The surface this antibody Fv covers on its target, a BON domain-containing protein from Pseudomonadota, is mostly helical, with loops and a little strand at its edges. It mixes exposed tryptophans with charged and polar side chains.

Target: MAKEGWLTLEGDAEWQCQRNQVEAAARKVHGVKGVINRVVLKPRVAPVETKAKIENAFKRSAEVDAQHISVTADGGEVSLSGAVSSWSEKQEAERTAWRAPGVVRVHNHINIVG

Starting binder: VH: QVHLEESGGGLVKPGGSLRLSCVASGFTFSHSEMSWIRQAPGKGLEWLSYIRGNGSGTSNADSMKGRFTISRDNARSSLYLQVHSLRVEDTAVYYCARDDDELAAGLIILSHWGQGTLVTVSS VL: QSALTQPPSASGTPGQRVTISCSGSSSDMDNYRLHWYQQLPGTAPKLLIYSNDFRPSGVPDRFSGSRSGTSASLAISGLRSEDEADYYCAASDPITETLVFGTGTKVTVL

The predicted pose of the binder on its target:
């Protein structure tokens, strides 16, 4: 969008460098007086896909009992809850969550019961 | 209060070996992942090795493979680094560091550091 | 193992905002998480920022981190003389459970 030598940039990007690169390219256009960058940063992976990948990884794990762990995802924010029998199992569940694509934060609310 | 204290540094000839130690207090040692990092005089930081809280898994920087072994003794709240075949370029301050168990497992977030122990490799 | 590149130095006067960039190779950085450390002269490093933009308890809010693709940035607003230090980014790979430090940036307060 251009208006009186001002460009407005819109759309989505996964990373700030992509947003910055689009703005830098727009500023190089002849006749541009300024740029308004409304490009929105969005996670690469949808929350439902992230949740499913983590749940499937738990099912494959010999160290984590998936039946007692619940996963929720909102954007790149993942929450783990439920119960495990040891500190090592709680940590392995968190490591498993961090390996999934698109994860930005993990909130590990798993209880240790024993 | 978290405290980490390295020891075992000193002057050593090329080809020699050393065992570095780090004694920890102020936290449940077995719950925290631990790392060794070094810094040559006037140079930047270089991560060397990592060990999980229960000792079940380790990882090493590619540049260090084959020459050193990280280990821990949770009963003594102690972390170790055994270094073999020392070279002049291994001269550095060696730090132990704790990955706080409340931050993130497996991301190697070095929340607490010791003061370092100097290793000098010289003929 | 990919290196993280930082400018060797940055400077500002008290009260200014200073930013430090941290750049890696393009394709391998998607899974990495970025952290920042401050090293005051003659001391061990201190954690400033973890997991791209989270600030641990006790770190002033004038320190902030951001991540964009293969690049990360540390910003120091309201620069103070005590901020004169070396600053290192670090990238962790949760798959291999490994870490690499950046080349370091010396910040000078004029």
């Amino acid at each position: 969008m251009a208006k009186e030598g001002w460009l407005t940039l819109e759309g989505d990007a996964e990373w700030q460098c992509q947003r910055n690169q689009v703005e830098a390219a727009a500023r190089k256009v002849h006749g541009v007086k300024g740029v308004i960058n409304r490009v929105v940063l969005k996670p690469r992976v949808a929350p439902v896909e992230t949740k499913a990948k983590i749940e499937n990884a738990f099912k494959r794990s010999a160290e984590v009992d998936a039946q007692h762990i619940s996963v929720t995802a909102d954007g790149g924010e993942v929450s783990l809850s439920g119960a495990v029998s040891s500190w090592s199992e709680k940590q392995e569940a968190e490591r498993t969550a961090w390996r999934a694509p698109g994860v930005v934060r993990v909130h590990n609310h798993i209880n240790i019961v024993g | 209060q978290v405290h980490l204290e390295e020891s075992g540094g000193g002057l050593v000839k090329p080809g020699g070996s050393l065992r570095l130690s780090c004694v920890a207090s102020g936290f449940t040692f077995s719950h925290s992942e631990m790392s060794w990092i070094r810094q040559a005089p006037g140079k930047g930081l270089e991560w060397l090795s990592y060990i999980r809280g229960n000792g079940s898994g380790t990882s090493n920087a590619d540049s260090m493979k084959g020459r050193f072994t990280i280990s821990r003794d949770n009963a003594r709240s102690s972390l170790y680094l055994q270094v073999h075949s020392l070279r002049v370029e291994d001269t550095a301050v060696y730090y132990c560091a704790r990955d706080d168990d409340e931050l993130a497992a497996g991301l190697i977030i070095l929340s607490h550091w010791g003061q370092g122990t100097l290793v000098t490799v010289s003929s | 193992q990919s290196a993280l590149t930082q400018p060797p130095s940055a400077s500002g006067t008290p009260g200014q905002r200073v930013t430090i960039s941290c750049s890696g190779s393009s394709s391998d950085m998607d899974n990495y998480r970025l952290h920042w450390y401050q090293q005051l002269p003659g001391t061990a490093p201190k954690l400033l920022i973890y997991s791209n933009d989270f600030r641990p308890s006790g770190v002033p809010d004038r320190f902030s981190g951001s991540r964009s693709g293969t690049s990360a940035s540390l910003a120091i607003s309201g620069l103070r003389s005590e901020d004169e230090a070396d600053y290192y980014c670090a990238a962790s790979d949760p798959i291999t459970e490994t870490l690499v430090f950046g080349t370091g940036t010396k910040v000078t307060v004029l």

All structures and effects on binding here come from computation, not experiment. HC and LC mark the binder's heavy and light chains, each numbered sequentially. Each candidate carries a few swaps and is compared with the parent, the best design so far.

## Candidate 1

When you put HC His31→Trp + HC Leu107→Lys into the binder, predicted affinity falls sharply. In the parent, His31 in CDR-H1 rests on target Trp87 and hydrogen-bonds through its backbone to Trp87 and Gln91, while Leu107 in CDR-H3 lies against target Trp98. The candidate has no reliable pose, but a bulkier ring and a charge at a greasy contact are both plausible liabilities.

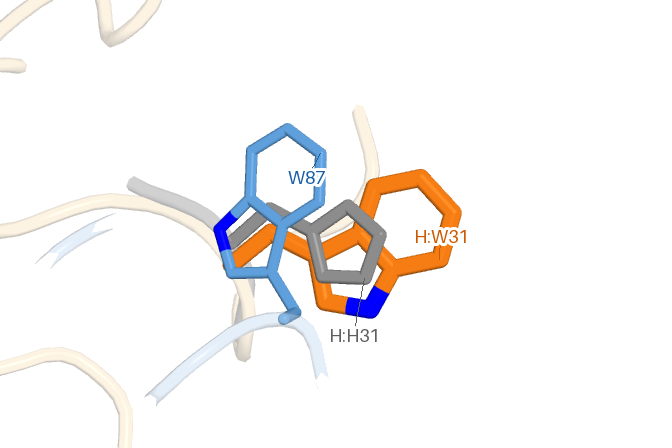
HC His31→Trp overlaid on the parent's pose near target Trp87, with the old side chain gray, the new one orange and the target blue. Here and below, any dashes link polar atoms that lie close in one sampled model; the discussion ignores those that don't recur across predictions.

## Candidate 2

For the LC Asp30→Asn + LC Tyr50→Asp variant, binding is expected to be much weaker than the parent's. Asp30 in CDR-L1 forms a salt bridge with target Arg44, which neutral asparagine cannot do. Framework Tyr50 has no steady target contact, though it may support nearby loops. With no trustworthy pose, the cause stays open.

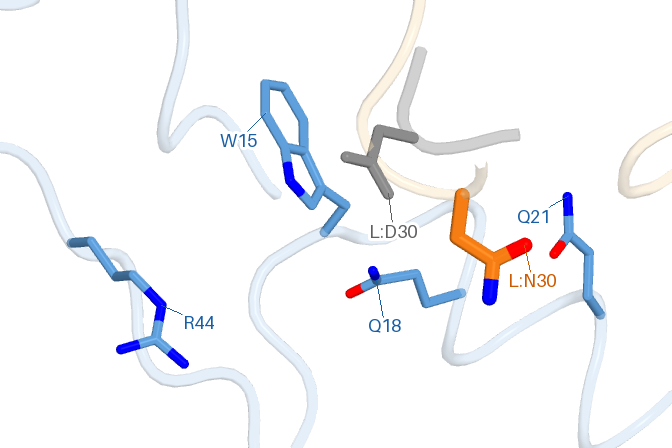
LC Asp30→Asn with target Trp15, Gln18, Gln21 and Arg44.

## Candidate 3

Upon HC Arg52→Tyr + LC Arg33→Gly, the complex is predicted to form far less readily. Arg52 in CDR-H2 pairs with target Glu92 and leans on Arg95, despite the like charges of Arg95 and Arg99. LC Arg33 lies against target Trp98 and hydrogen-bonds to the Val103 backbone. No convincing pose emerges, perhaps because tyrosine forfeits the salt bridge and glycine has no side chain to offer.

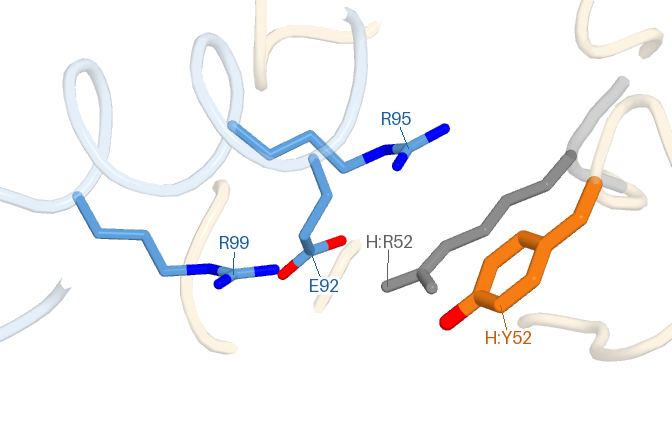
HC Arg52→Tyr overlaid on the parent's pose, with target Glu92, Arg95 and Arg99.

## Candidate 4

The predicted effect of HC His31→Val + HC Ala105→Met is that binding gets much weaker. Valine removes the ring that meets target Trp87. Ala105 in CDR-H3 sits against target Gln91 and Glu94, with a backbone hydrogen bond to Glu94, and methionine may be too long to fit there. The new pose is too uncertain to check either idea.

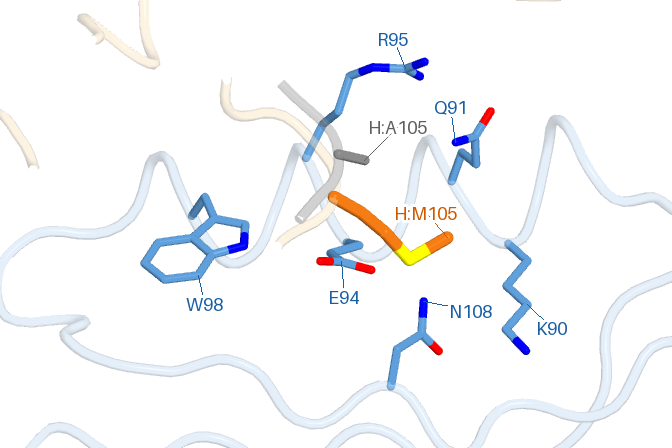
HC Ala105→Met overlaid on the parent's pose, with target residues including Gln91, Glu94 and Arg95.

## Candidate 5

With HC Gly106→Tyr + LC Phe54→Ile in the binder, predicted affinity drops steeply. Gly106 only grazes target Arg95, while Phe54 in CDR-L2 rests against target Arg105. The candidate finds no dependable pose. Tyrosine may crowd CDR-H3, and isoleucine lacks the flat aromatic face that suits an arginine.

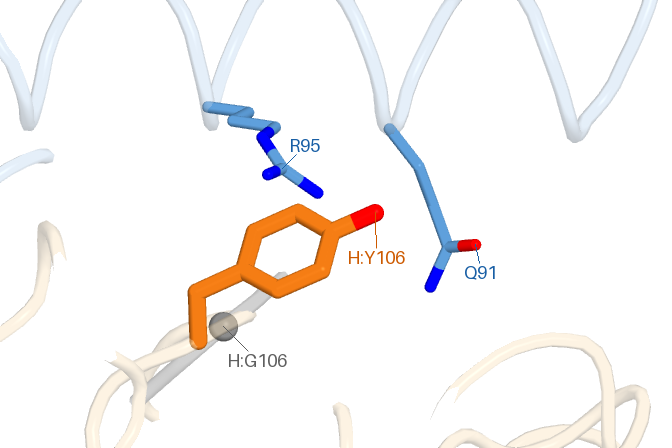
HC Gly106→Tyr with target Gln91 and Arg95.

## Candidate 6

The HC Arg52→Tyr + HC Asn54→Met + HC Leu103→Ile variant is expected to bind far more weakly than the parent. Its pose is unresolved, but the new side chains can keep neither Arg52's salt bridge to target Glu92 nor, probably, Asn54's hydrogen bond to target Ser88. Leu103 merely brushes target Glu94, so it has less to lose.

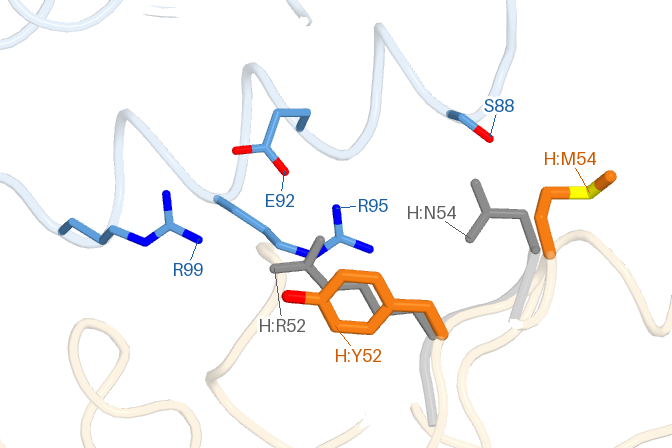
HC Arg52→Tyr + HC Asn54→Met overlaid on the parent's pose, with target Ser88, Glu92, Arg95 and Arg99.

## Candidate 7

Upon HC Asn54→Gln + HC Asp101→Phe + HC Leu103→Ile, the modelled complex forms about as readily. The longer Gln54 loses the hydrogen bond to target Ser88. Phe101 lies against target Trp87 as aspartate does, and Ile103 still just brushes Glu94. Elsewhere, LC Pro94 gains contact with target Arg99. Gains and losses may cancel, and the parent stays.

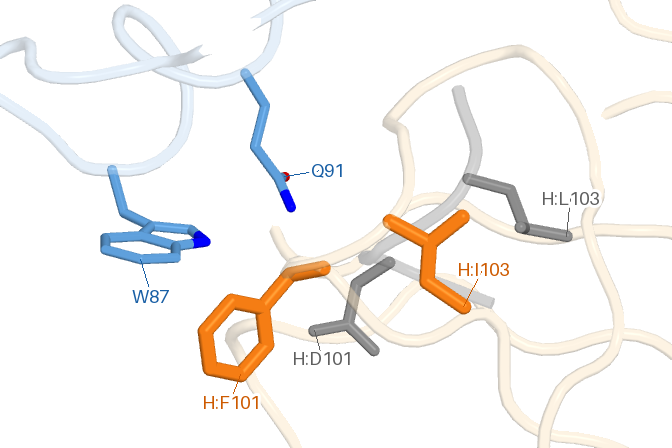
HC Asp101→Phe + HC Leu103→Ile with target Trp87 and Gln91.

## Candidate 8

HC Gly106→Ala + LC Ser51→Pro is predicted to weaken binding. The original residues barely reach the target, Gly106 at Arg95 and Ser51 at Trp98 and Val104, and the candidate has no clear pose, so contacts explain little. Both swaps restrict the backbone, which could distort their loops.

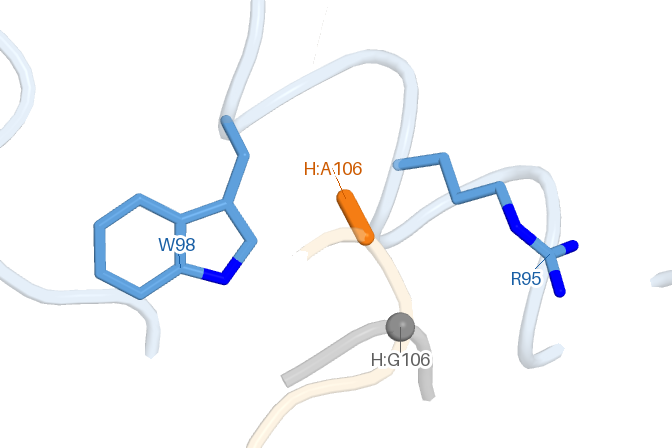
HC Gly106→Ala with target Arg95 and Trp98.

## Candidate 9

When you introduce HC Leu107→Tyr + LC Asp30→Glu + LC Pro94→Val, predicted affinity falls a long way. Leu107 and Pro94, the latter in CDR-L3, both press on target Trp98, so two of its partners change shape at once. Glu30 keeps the charge that pairs with target Arg44 but lengthens its reach. Lacking a credible pose, we can only suspect disturbed packing around Trp98.

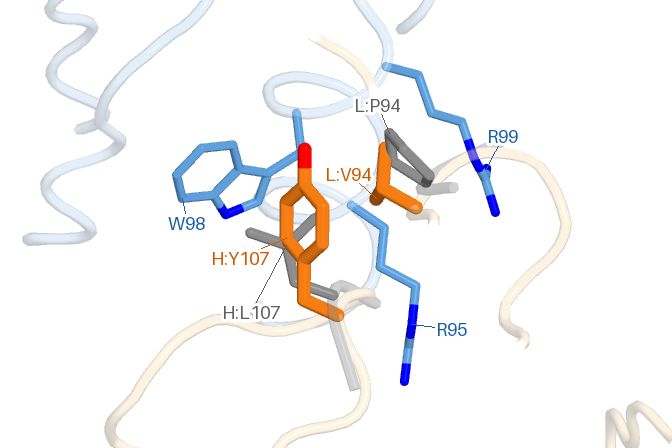
LC Pro94→Val + HC Leu107→Tyr with target Arg95, Trp98 and Arg99.

## Candidate 10

For HC Arg52→Trp + HC Gly106→Lys, expected binding is far below the parent's. Tryptophan cannot make the salt bridge to target Glu92, and lysine brings bulk and positive charge to a position beside target Arg95. Either could explain why no reliable pose appears.

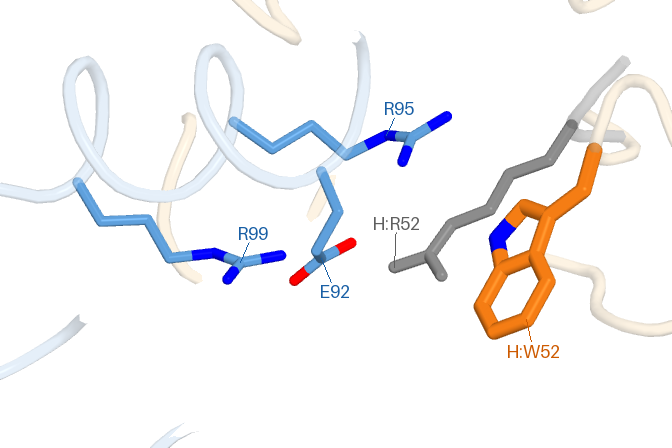
HC Arg52→Trp overlaid on the parent's pose, with target Glu92, Arg95 and Arg99.

## Candidate 11

Upon HC Leu107→Ala + LC Ile95→Asp, the complex is predicted to form less readily. Ala107 still meets target Trp98, but with less nonpolar surface to offer. Asp95, like the isoleucine, only skims target Arg99 and makes no salt bridge. LC Pro94 gains contact with Arg99, while LC Asp30 loses its bridge to Arg44. Thinner packing and that lost pair may both contribute.

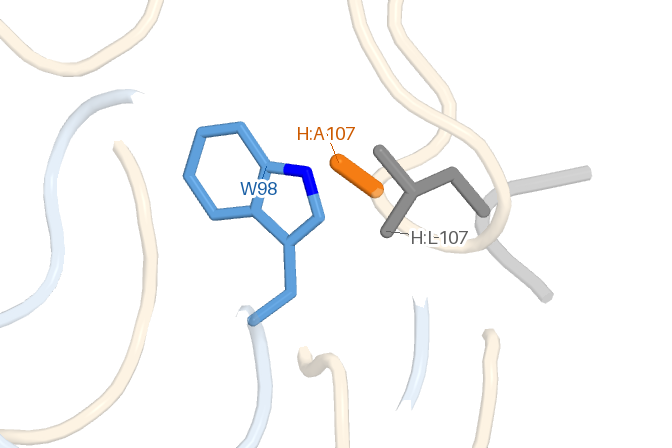
HC Leu107→Ala with target Trp98.

## Candidate 12

The computed effect of HC His31→Arg + LC Phe54→Arg + LC Glu97→Asp is that binding gets weaker. The swaps remove the ring on target Trp87, place a like charge by target Arg105, and shorten the acid that pairs with target Arg99. The pose is uncertain, but added positive charge may be a poor match for this arginine-rich surface.

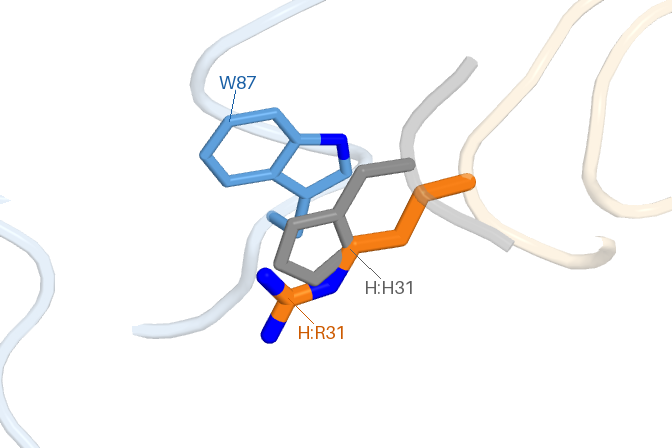
HC His31→Arg with target Trp87.

## Candidate 13

When you put HC Glu33→Asp + HC Asn54→Asp into the binder, predicted affinity rises. Asp33 in CDR-H1 keeps the salt bridge to target Arg95, and Asp54 keeps the hydrogen bond to Ser88, while HC His31 loses its backbone bond to Gln91. These contacts alone don't explain the gain. A shorter acid may be cheaper to hold in place, and extra negative charge may suit the nearby arginines. This candidate becomes the parent.

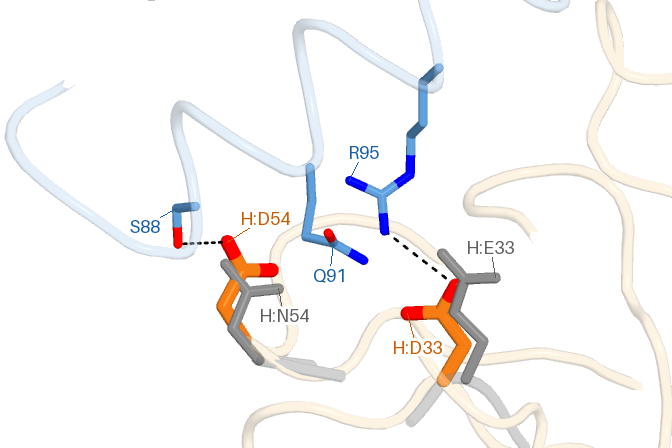
HC Glu33→Asp + HC Asn54→Asp with target Ser88, Gln91 and Arg95.

## Candidate 14

For the HC Asp33→Met + HC Arg52→Trp variant, binding is expected to be much weaker than the new parent's. The swaps remove the charges behind two neighboring salt bridges, to target Arg95 and Glu92, and no dependable pose remains. Hydrophobic bulk seems a poor substitute for this charge pairing.

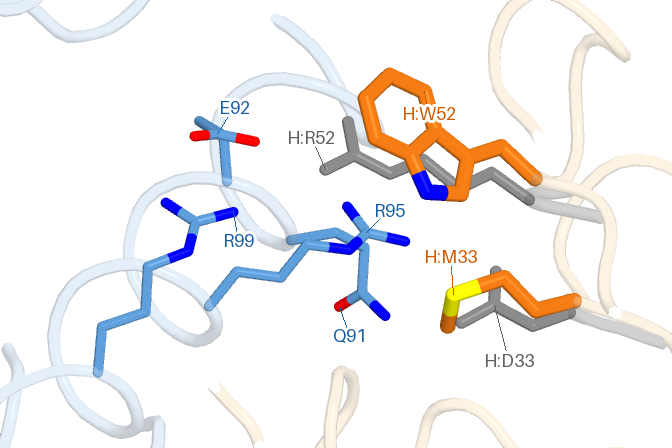
HC Arg52→Trp + HC Asp33→Met overlaid on the parent's pose, with target Gln91, Glu92, Arg95 and Arg99.

## Candidate 15

Upon HC Asp101→Glu + HC Ala105→Val + LC Arg33→Tyr, the modelled complex forms more readily. Val105 keeps alanine's contacts with target Gln91 and Glu94, including the backbone bond, and also reaches Arg95. Its compact branch may fill space that a long methionine cannot use. Tyr33 preserves the contact with target Trp98 and the bond to the Val103 backbone while shedding a positive charge. Glu101 loosens its hold on Trp87, only brushing it and Gln91.

The pose shifts as well. HC His31 regains its backbone bond to Gln91, HC Tyr50 hydrogen-bonds to Arg95, and LC Pro94 settles against Arg99. No single swap can be credited, and all three pass into the new parent.

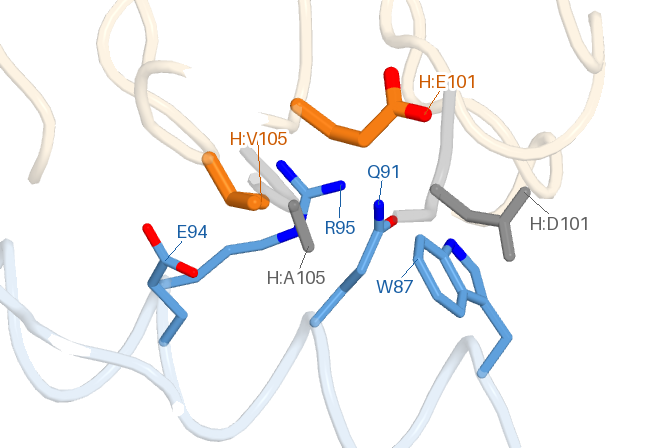
HC Ala105→Val + HC Asp101→Glu with target Trp87, Gln91, Glu94 and Arg95.

## Candidate 16

HC Ser56→Thr + HC Gly57→Ser is predicted to leave binding neither stronger nor weaker. These CDR-H2 positions make no steady target contact before or after, which probably explains their tolerance. LC Glu97 picks up a salt bridge to target Arg95 without evident benefit, and the parent is kept.

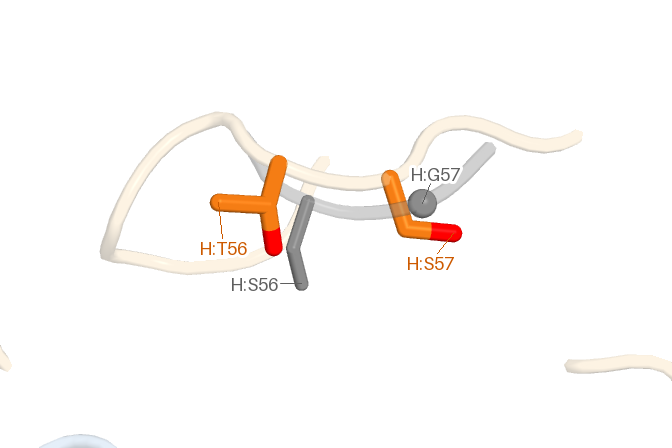
HC Ser56→Thr + HC Gly57→Ser, with no target residue close enough to draw.

## Candidate 17

When you put LC Asp30→Tyr + LC Asp53→Gln into the binder, predicted affinity holds. In this parent, Asp30 only grazes target Trp15 and Arg44, so there is no salt bridge to lose, and Tyr30 rests on Pro43 instead. Gln53 gives up a faint contact with target Cys17. The pose shifts, letting LC Ser51 hydrogen-bond to the target Val104 backbone and LC Phe54 lie against that residue. These peripheral contacts seem interchangeable, and the swaps are not kept.

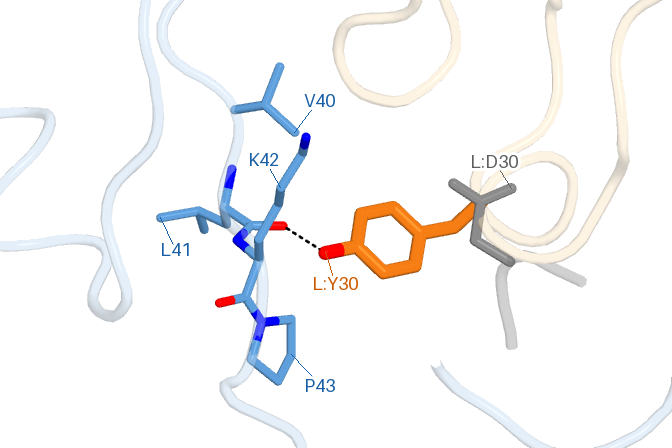
LC Asp30→Tyr, with the parent laid onto the new pose, near target Val40, Leu41, Lys42 and Pro43.

## What the predictions favor

The best design is candidate 15, carrying HC Glu33→Asp + HC Asn54→Asp + HC Asp101→Glu + HC Ala105→Val + LC Arg33→Tyr. It is predicted to bind far better than the start, though its modelled interface is only moderately certain.

Final binder: VH: QVHLEESGGGLVKPGGSLRLSCVASGFTFSHSDMSWIRQAPGKGLEWLSYIRGDGSGTSNADSMKGRFTISRDNARSSLYLQVHSLRVEDTAVYYCARDDEELAVGLIILSHWGQGTLVTVSS VL: QSALTQPPSASGTPGQRVTISCSGSSSDMDNYYLHWYQQLPGTAPKLLIYSNDFRPSGVPDRFSGSRSGTSASLAISGLRSEDEADYYCAASDPITETLVFGTGTKVTVL

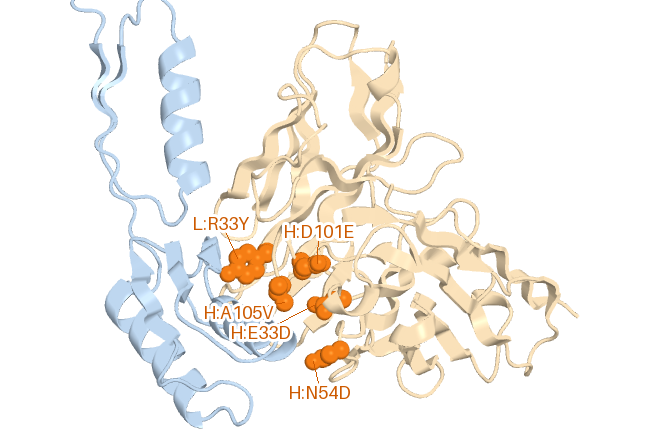
The whole final complex, with the target pale blue, the binder pale orange and the side chains that differ from the start as orange spheres.

The predictions favor nonpolar packing around target Trp98, supplied by HC Ala104, HC Leu107, LC Pro94 and LC Tyr33, whose hydroxyl can also reach the Val103 backbone. Along the same helix, they favor a compact side chain at HC 105, histidine at HC 31 against Trp87, and a short hydrogen-bond acceptor at HC 54 for Ser88.

The target's charges call for matched partners: an acid at HC 33 for Arg95, backed by HC Tyr50, glutamate at LC 97 for Arg99, and arginine at HC 52 for Glu92. At the edges, LC Phe54 covers target Arg105 and framework LC Ser66 hydrogen-bonds to Gln21. HC 56, 57, 101 and 103 look more permissive, as do LC 30 and 53 in the final design.

The predictions argue against aromatics at HC 52, any side chain at HC Gly106, replacing HC His31, HC Leu107 or LC Phe54, and adding positive charge near the target's arginines. Every swap was tried in combination, so these remain inferences about individual positions.